# Side-chain edits to a nanobody against bacterioferritin

The target is bacterioferritin, an iron-storage protein, from Planctomycetota.

Target sequence: MDKEKIIEILNKVRVEELTAIMQYLQHHYRAKGINSPGVSEIFKKISITEMKHAYIVAERITALGGMPTTKIDKINVPEKLEDMIKENYEVEKVAIEDFKKCIKEVSEDITTRRMLEDILADEEEHLDELGKLLED

The site is mostly helical and highly charged. It runs from target Lys100, Ile103 and Lys104, through a short loop, to Ile110, Arg113, Arg114 and an acidic stretch between Glu117 and Glu125.

Starting nanobody: QVQLVESGGGLVQSGDSLRLSCTASGRISSFIYVGWYRQAPGKRRELVADINYLGNTGYADSVKGRFTISRDNTKDTVYLQMNSLKPEDTAVYYCNAYSHSEKKFYWGKGTQVTVSS

Computed backbone of the complex, before any changes:
């Protein structure tokens, strides 16, 4: 597989990771209400995990001779804590499907594939954790 | 404690086929990837093939087109079908698995494959 194509795929992943960092942090800062202390800490914890993902992806981009992007997408900051949880749950669902697609596209580069698989496992844990917050 | 047990090694002639099996004492599907490494005398251990929990496979260039990895989750077993064997494939073959939840690699004890010319 062409290194330039792998770099392009990884920079799309990096945009998603940087966007997630900023969104989870903003939700952490804005969280309020009786349930907010625990939920706010979950948002912070997830943002830190996304920071680790972003730098690991950037290290791989650099190793392949590429330039890691600094771009982010628009973030969403709902007013209510429950809506923040729902928003992040949907973002994680989309991210998981995006990672599965990326993993398939880079499968001939075992190093890149394994890196993305480890990150994907974290994203699945995030989805499970957020899902538990939404259960009755 | 998960254990990985390899089987199916042996002595064969160049051009022959062998099928290696790796059976896990726990659920094989709980590992992010499971695969095979090999180590020839005096050589570094090298990745041969792996398969992830999504079913995507990876192969070393030296075995591509000749070896096929597959998984049977109902038997908690991963297989390596080795066709068109060469003397250069002679090595101890090790099963390896990675657990994301434990951040830990598991290794089998290995099975010898010897390919005579």
């Amino acid at each position: 597989m062409d290194k330039e194509k792998i770099i392009e795929i990884l920079n799309k992943v990096r945009v998603e990771e940087l966007t997630a960092i900023m969104q989870y942090l903003q939700h952490h800062y804005r969280a309020k209400g009786i349930n907010s202390p625990g939920v706010s800490e979950i948002f912070k914890k997830i943002s830190i995990t996304e920071m680790k993902h972003a730098y690991i992806v950037a290290e791989r981009i650099t190793a392949l001779g590429g330039m890691p992007t600094t771009k982010i997408d628009k973030i969403n900051v709902p007013e209510k804590l429950e809506d923040m949880i729902k928003e992040n749950y949907e973002v994680e669902k989309v991210a998981i499907e995006d990672f599965k697609k990326c993993i398939k596209e880079v499968s001939e580069d075992i190093t890149t594939r394994r890196m993305l698989e480890d990150i994907l496992a974290d994203e699945e844990e995030h989805l499970d954790e957020l899902g538990k917050l939404l259960e009755d | 404690q998960v254990q990985l047990v390899e089987s199916g090694g042996g002595l064969v002639q160049s051009g022959d086929s062998l099928r290696l099996s790796c059976t896990a004492s726990g659920r094989i599907s709980s590992f992010i990837y499971v695969g095979w490494y090999r180590q020839a005398p005096g050589k570094r251990r090298e990745l041969v093939a792996d398969i992830n929990y999504l079913g995507n496979t990876g192969y070393a260039d030296s075995v591509k087109g000749r070896f096929t990895i597959s998984r049977d989750n109902t038997k908690d077993t991963v297989y390596l079908q080795m066709n068109s064997l060469k003397p250069e494939d002679t090595a101890v073959y090790y099963c390896n698995a990675y657990s994301h939840s434990e951040k830990k690699f598991y290794w089998g004890k290995g099975t010898q494959v010897t390919v005579s010319s």

Residues are numbered sequentially along each chain, without an antibody numbering scheme. All structures and outcomes here come from computational prediction, not from measurement. Each trial edits the nanobody and is compared with the reference, the best design up to that point.

## Trial 1: Tyr33Gln and Asn52Arg

Tyr33Gln in CDR1 and Asn52Arg in CDR2 together give a far poorer predicted binder. In the starting design, Tyr33 lies against target Arg114 and Asn52 hydrogen-bonds to target Glu117. The variant cannot be placed reliably on the target, so neither edit can be judged separately.

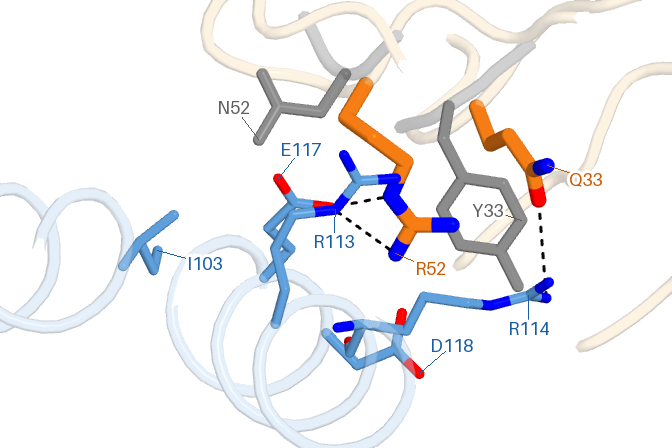
Tyr33Gln and Asn52Arg near target Arg113, Arg114 and Glu117, with old side chains gray, new ones orange and target residues blue. Here and below, any dashes link polar atoms that lie close in one sampled model; the text follows the consensus of the predictions, so the two can differ.

## Trial 2: Tyr33Arg

Tyr33Arg makes a better predicted binder and becomes the reference. Like the tyrosine, the arginine rests against target Arg114, but it also forms salt bridges with target Glu117 and Asp118. These appear to outweigh both the like charge of Arg114 and the loss of hydrogen bonds from binder Tyr98 and His100 to target Asp118, and from His100 to target Glu125.

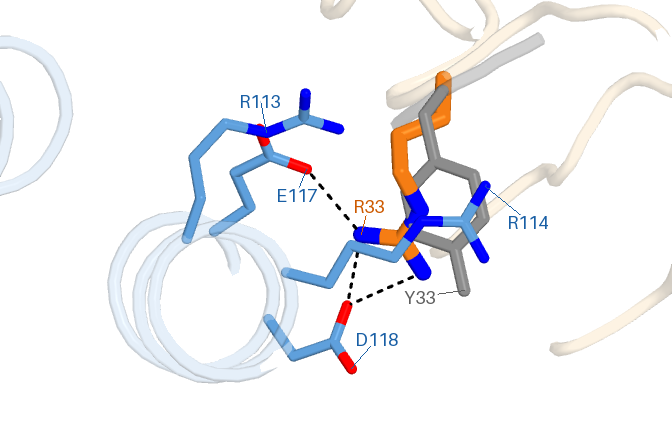
Tyr33Arg with target Arg114, Glu117 and Asp118.

## Trial 3: Leu54Glu

With Leu54Glu in CDR2, the design is a much poorer predicted binder. The leucine sits against target Lys100, whereas the glutamate only grazes target Lys100 and Lys104 and forms no salt bridge. Binder His100 also loses its contact with target Asp118. A nonpolar surface seems more useful here than a charge opposite to the lysines.

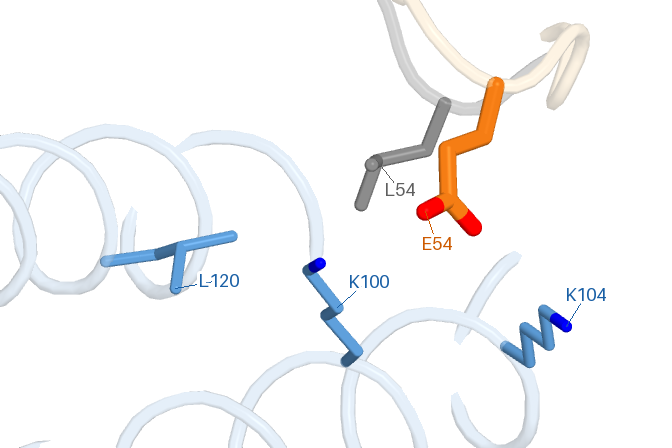
Leu54Glu with target Lys100, Lys104 and Leu120.

## Trial 4: Ile32Asp and Tyr59Arg

Combining Ile32Asp in CDR1 with Tyr59Arg in CDR2 yields a far poorer predicted binder. Ile32 lies against target Glu117, while the aspartate merely brushes target Ala121. Position 59 has only slight contact with target Ile110 in either form. A carboxylate beside the acidic stretch is a plausible cause, though the edits are not separated.

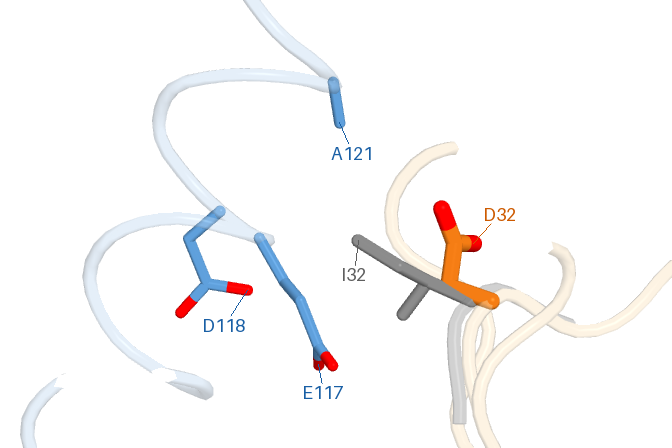
Ile32Asp with target Glu117, Asp118 and Ala121.

## Trial 5: Tyr53Arg

Tyr53Arg in CDR2 produces a better predicted binder and is carried forward. A salt bridge replaces the tyrosine's hydrogen bond and close contact with target Glu124, and this charge pairing probably explains the gain. Elsewhere, binder Arg33 gains a hydrogen bond to the backbone of target Arg114, binder Leu54 reaches target Ile103, and binder Ile32 loses contact with target Glu117.

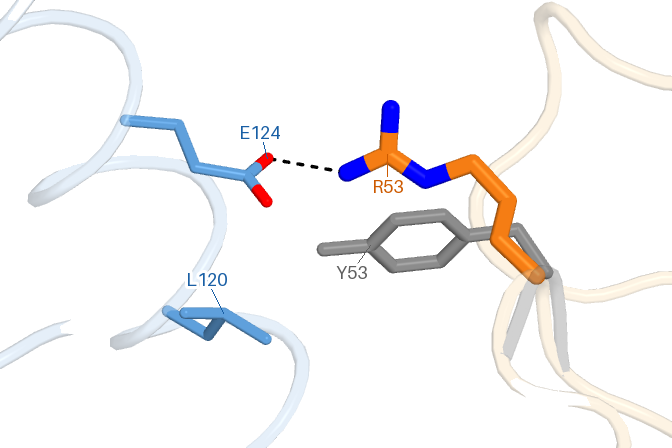
Tyr53Arg with target Leu120 and Glu124.

## Trial 6: Asn56Tyr

The CDR2 edit Asn56Tyr results in a poorer predicted binder. The asparagine only skims target Ile103, Lys104 and Arg113, while the tyrosine presses against the first two. The added contact does not explain the decline.

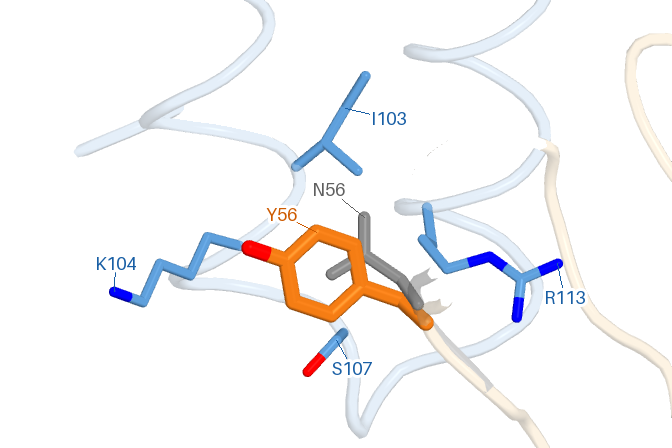
Asn56Tyr with target Ile103, Lys104 and Arg113.

## Trial 7: Asp50Asn and Tyr98Val

Asp50Asn in CDR2, paired with Tyr98Val in CDR3, gives a much poorer predicted binder, with no dependable model of the complex. In the reference, Asp50 forms salt bridges with target Arg113 and Arg114, while Tyr98 hardly meets target Asp118. Losing the negative charge is the likelier cause, although Tyr98Val may contribute.

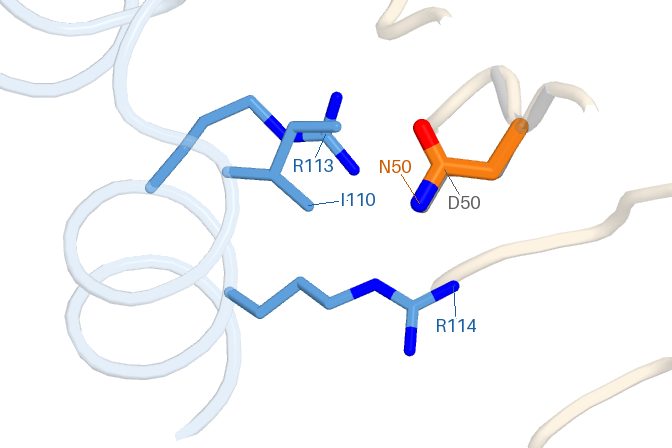
Asp50Asn, overlaid on the reference pose, with target Ile110, Arg113 and Arg114.

## Trial 8: Arg33Tyr and Lys103Tyr

A far poorer predicted binder comes from Arg33Tyr together with Lys103Tyr in CDR3, and its position on the target is uncertain. The edits remove the arginine that pairs with target Glu117 and Asp118, and a lysine in slight contact with target Asp122. The starting design has a defined interface with Tyr33, so that reversion may not be the whole explanation.

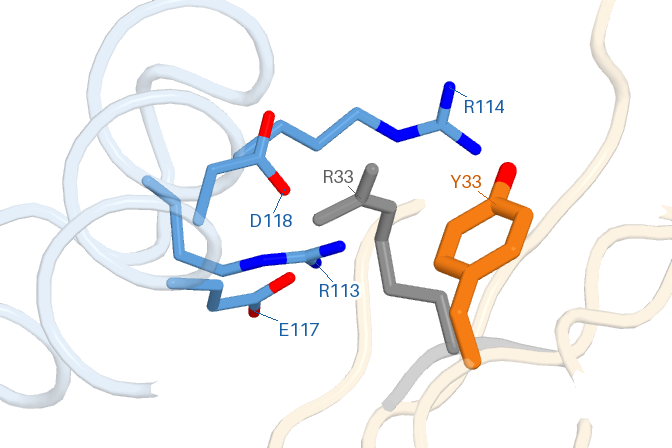
Arg33Tyr, overlaid on the reference pose, with target Arg114, Glu117 and Asp118.

## Trial 9: Arg33Gly

Arg33Gly alone makes the design a far poorer predicted binder, and no reliable binding arrangement emerges. Glycine can supply neither the salt bridges to target Glu117 and Asp118 nor the side-chain surface against target Arg114. Since tyrosine is workable here in the starting design, bulk probably matters as well as charge.

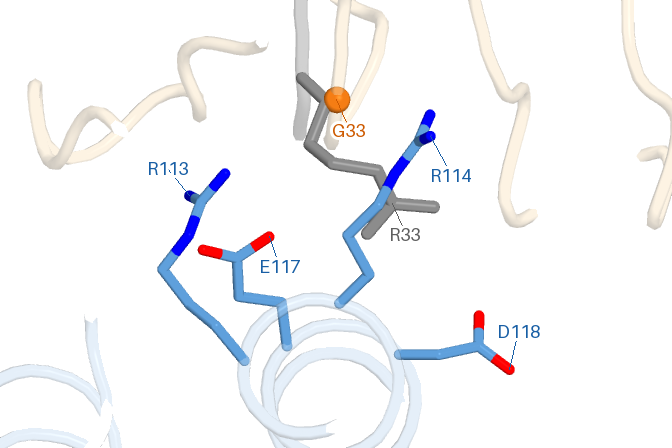
Arg33Gly with target Arg114, Glu117 and Asp118.

## Trial 10: Asn56Gly and His100Asp

With Asn56Gly and the CDR3 edit His100Asp, the nanobody is a much poorer predicted binder that cannot be positioned with confidence. Asn56 makes only marginal contacts, but His100 lies against target Asp118 and Ala121 and hydrogen-bonds to target Asp122. An aspartate among these acids would be expected to be repelled, though the glycine's share is unknown.

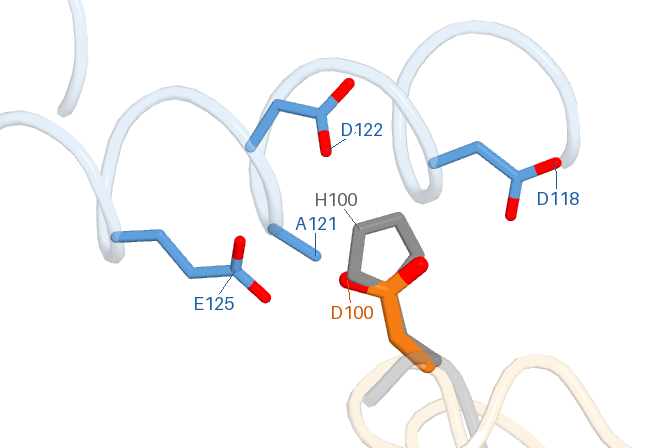
His100Asp, overlaid on the reference pose, with target Asp118, Ala121, Asp122 and Glu125.

## Trial 11: Arg33His and Arg53Thr

Arg33His plus Arg53Thr gives a far poorer predicted binder, again without a trustworthy complex. The pair removes the arginines that form salt bridges with target Glu117, Asp118 and Glu124. Both replacements are shorter and largely uncharged, which probably suits the acidic stretch badly, but their effects cannot be told apart.

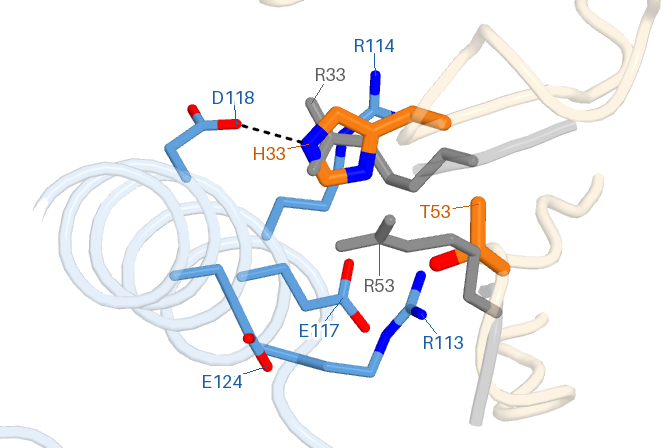
Arg33His and Arg53Thr with target Arg114, Glu117, Asp118 and Glu124.

## Trial 12: Ile32Leu and Asn56Ile

Ile32Leu with Asn56Ile is about as good a predicted binder as the reference, which is kept. Leu32 retains the contact with target Asp118 and adds target Ala121, and Ile56 settles against target Ile103 and Lys104. Binder Leu54 loses target Ile103 and binder His100 loses target Asp118, so gains and losses may cancel.

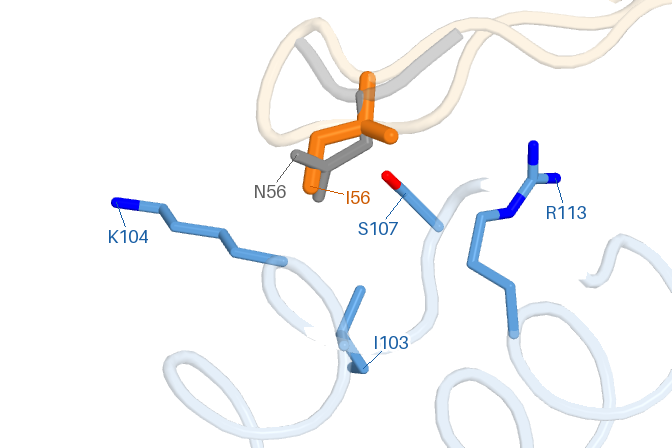
Asn56Ile with target Ile103, Lys104 and Arg113.

## Trial 13: Arg53Tyr and Gly58Trp

Arg53Tyr and Gly58Trp, both in CDR2, make a better predicted binder that becomes the reference. Tyr53 trades the salt bridge to target Glu124 for a hydrogen bond and lies against that residue and target Leu120. Where Gly58 scarcely reaches target Ile110 and Arg113, the tryptophan covers target Glu108 and Ile110 and hydrogen-bonds to the Glu108 backbone.

Neighbouring contacts shift too, with binder Asp50 taking over from framework Leu47 against target Ile110. Because tyrosine is the less favorable residue at position 53 in trial 5, the tryptophan is the likelier source of the gain, though it is not tested alone.

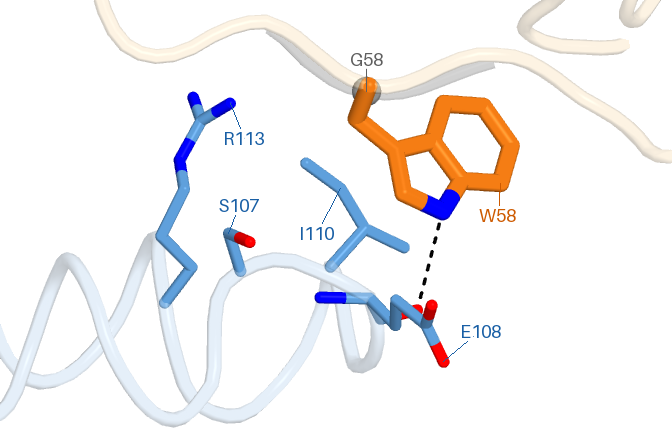
Gly58Trp with target Glu108, Ile110 and Arg113.

## Trial 14: Asn56Val

Asn56Val leaves the design a comparable predicted binder and is not adopted. Like the asparagine, the valine only brushes target Ile103, Lys104 and Arg113, and it adds a faint contact with target Ser107. Binder Asn52 loses its contact with target Arg113. Position 56 appears to be peripheral and to accept a modest side chain.

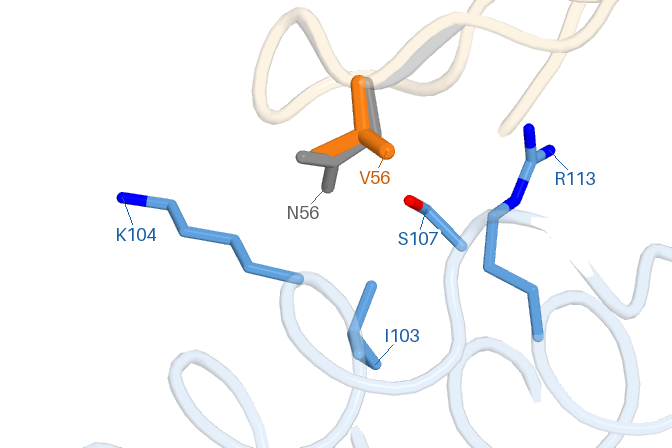
Asn56Val with target Ile103, Lys104, Ser107 and Arg113.

## Trial 15: Ile51Leu

Ile51Leu in CDR2 is a poorer predicted binder. The isoleucine only grazes target Arg113, the leucine has no consistent target contact, and binder Ile32 loses its contact with target Glu117. The effect may be indirect, through the way position 51 supports the binding loops.

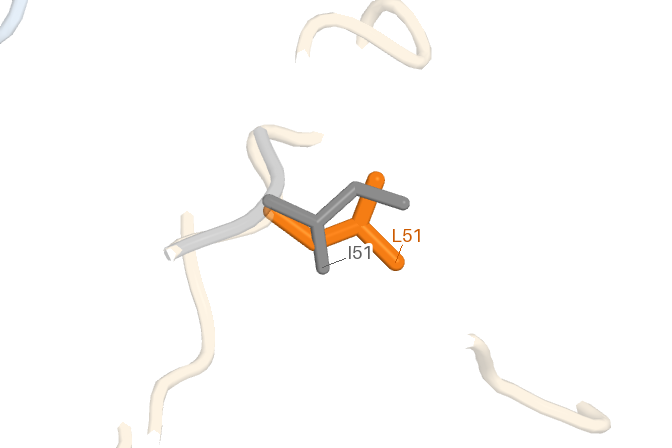
Ile51Leu, with no target residue near enough to be drawn.

## Trial 16: Ile32Leu and Trp58Gly

Together, Ile32Leu and Trp58Gly give a poorer predicted binder. Leu32 keeps the contacts with target Glu117 and Asp118 and adds target Ala121. Gly58 gives up the tryptophan's hold on target Glu108 and Ile110, and binder Asp50, Asn52 and Leu54 each lose a contact, while binder Arg33 and Leu47 each regain one. The result is consistent with a useful role for Trp58, although Leu32 may also contribute.

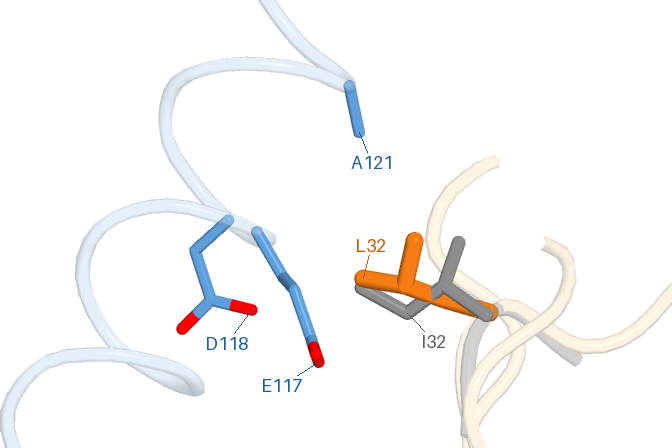
Ile32Leu with target Glu117, Asp118 and Ala121.

## The final design

The best design is that of trial 13, which differs from the start by Tyr33Arg and Gly58Trp. It is a far better predicted binder than the starting nanobody, and its interface is modelled with confidence.

Final nanobody: QVQLVESGGGLVQSGDSLRLSCTASGRISSFIRVGWYRQAPGKRRELVADINYLGNTWYADSVKGRFTISRDNTKDTVYLQMNSLKPEDTAVYYCNAYSHSEKKFYWGKGTQVTVSS

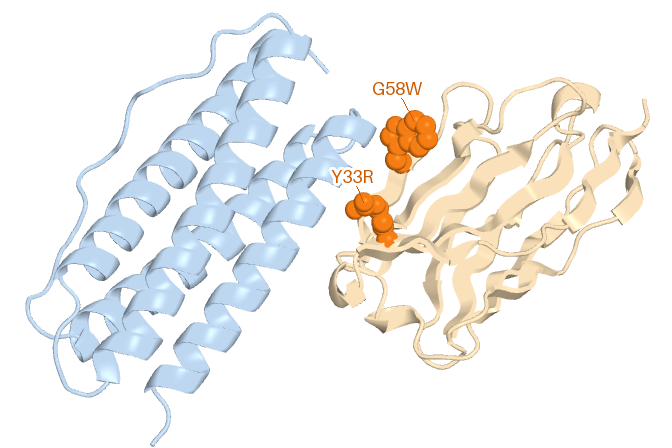
The final complex, with the target pale blue, the binder pale orange and side chains that differ from the start as orange spheres.

## What the target wants from a binder

The predictions favor matched charges at the centre of the site: arginine at binder position 33 for target Glu117 and Asp118, and aspartate at position 50 for target Arg113 and Arg114. Binder Tyr37 and Asn52 add hydrogen bonds to target Arg114 and Glu117, respectively. In CDR3, His100 and Lys103 engage target Asp122 through a hydrogen bond and a salt bridge.

Around this centre, the predictions favor nonpolar or aromatic side chains at three binder positions: isoleucine at 32, leucine at 54 against target Lys100 and Ile103, and probably tryptophan at 58 over target Glu108 and Ile110. Binder position 53 can address target Glu124 with arginine or tyrosine; arginine does better in the direct comparison but is untested alongside Trp58.

The predictions disfavor glycine at binder position 33, glutamate at 54, leucine at 51 and tyrosine at 56. On evidence from paired edits only, they also argue against neutralizing Asp50 or placing aspartate at 32 or 100, next to the target's acidic stretch.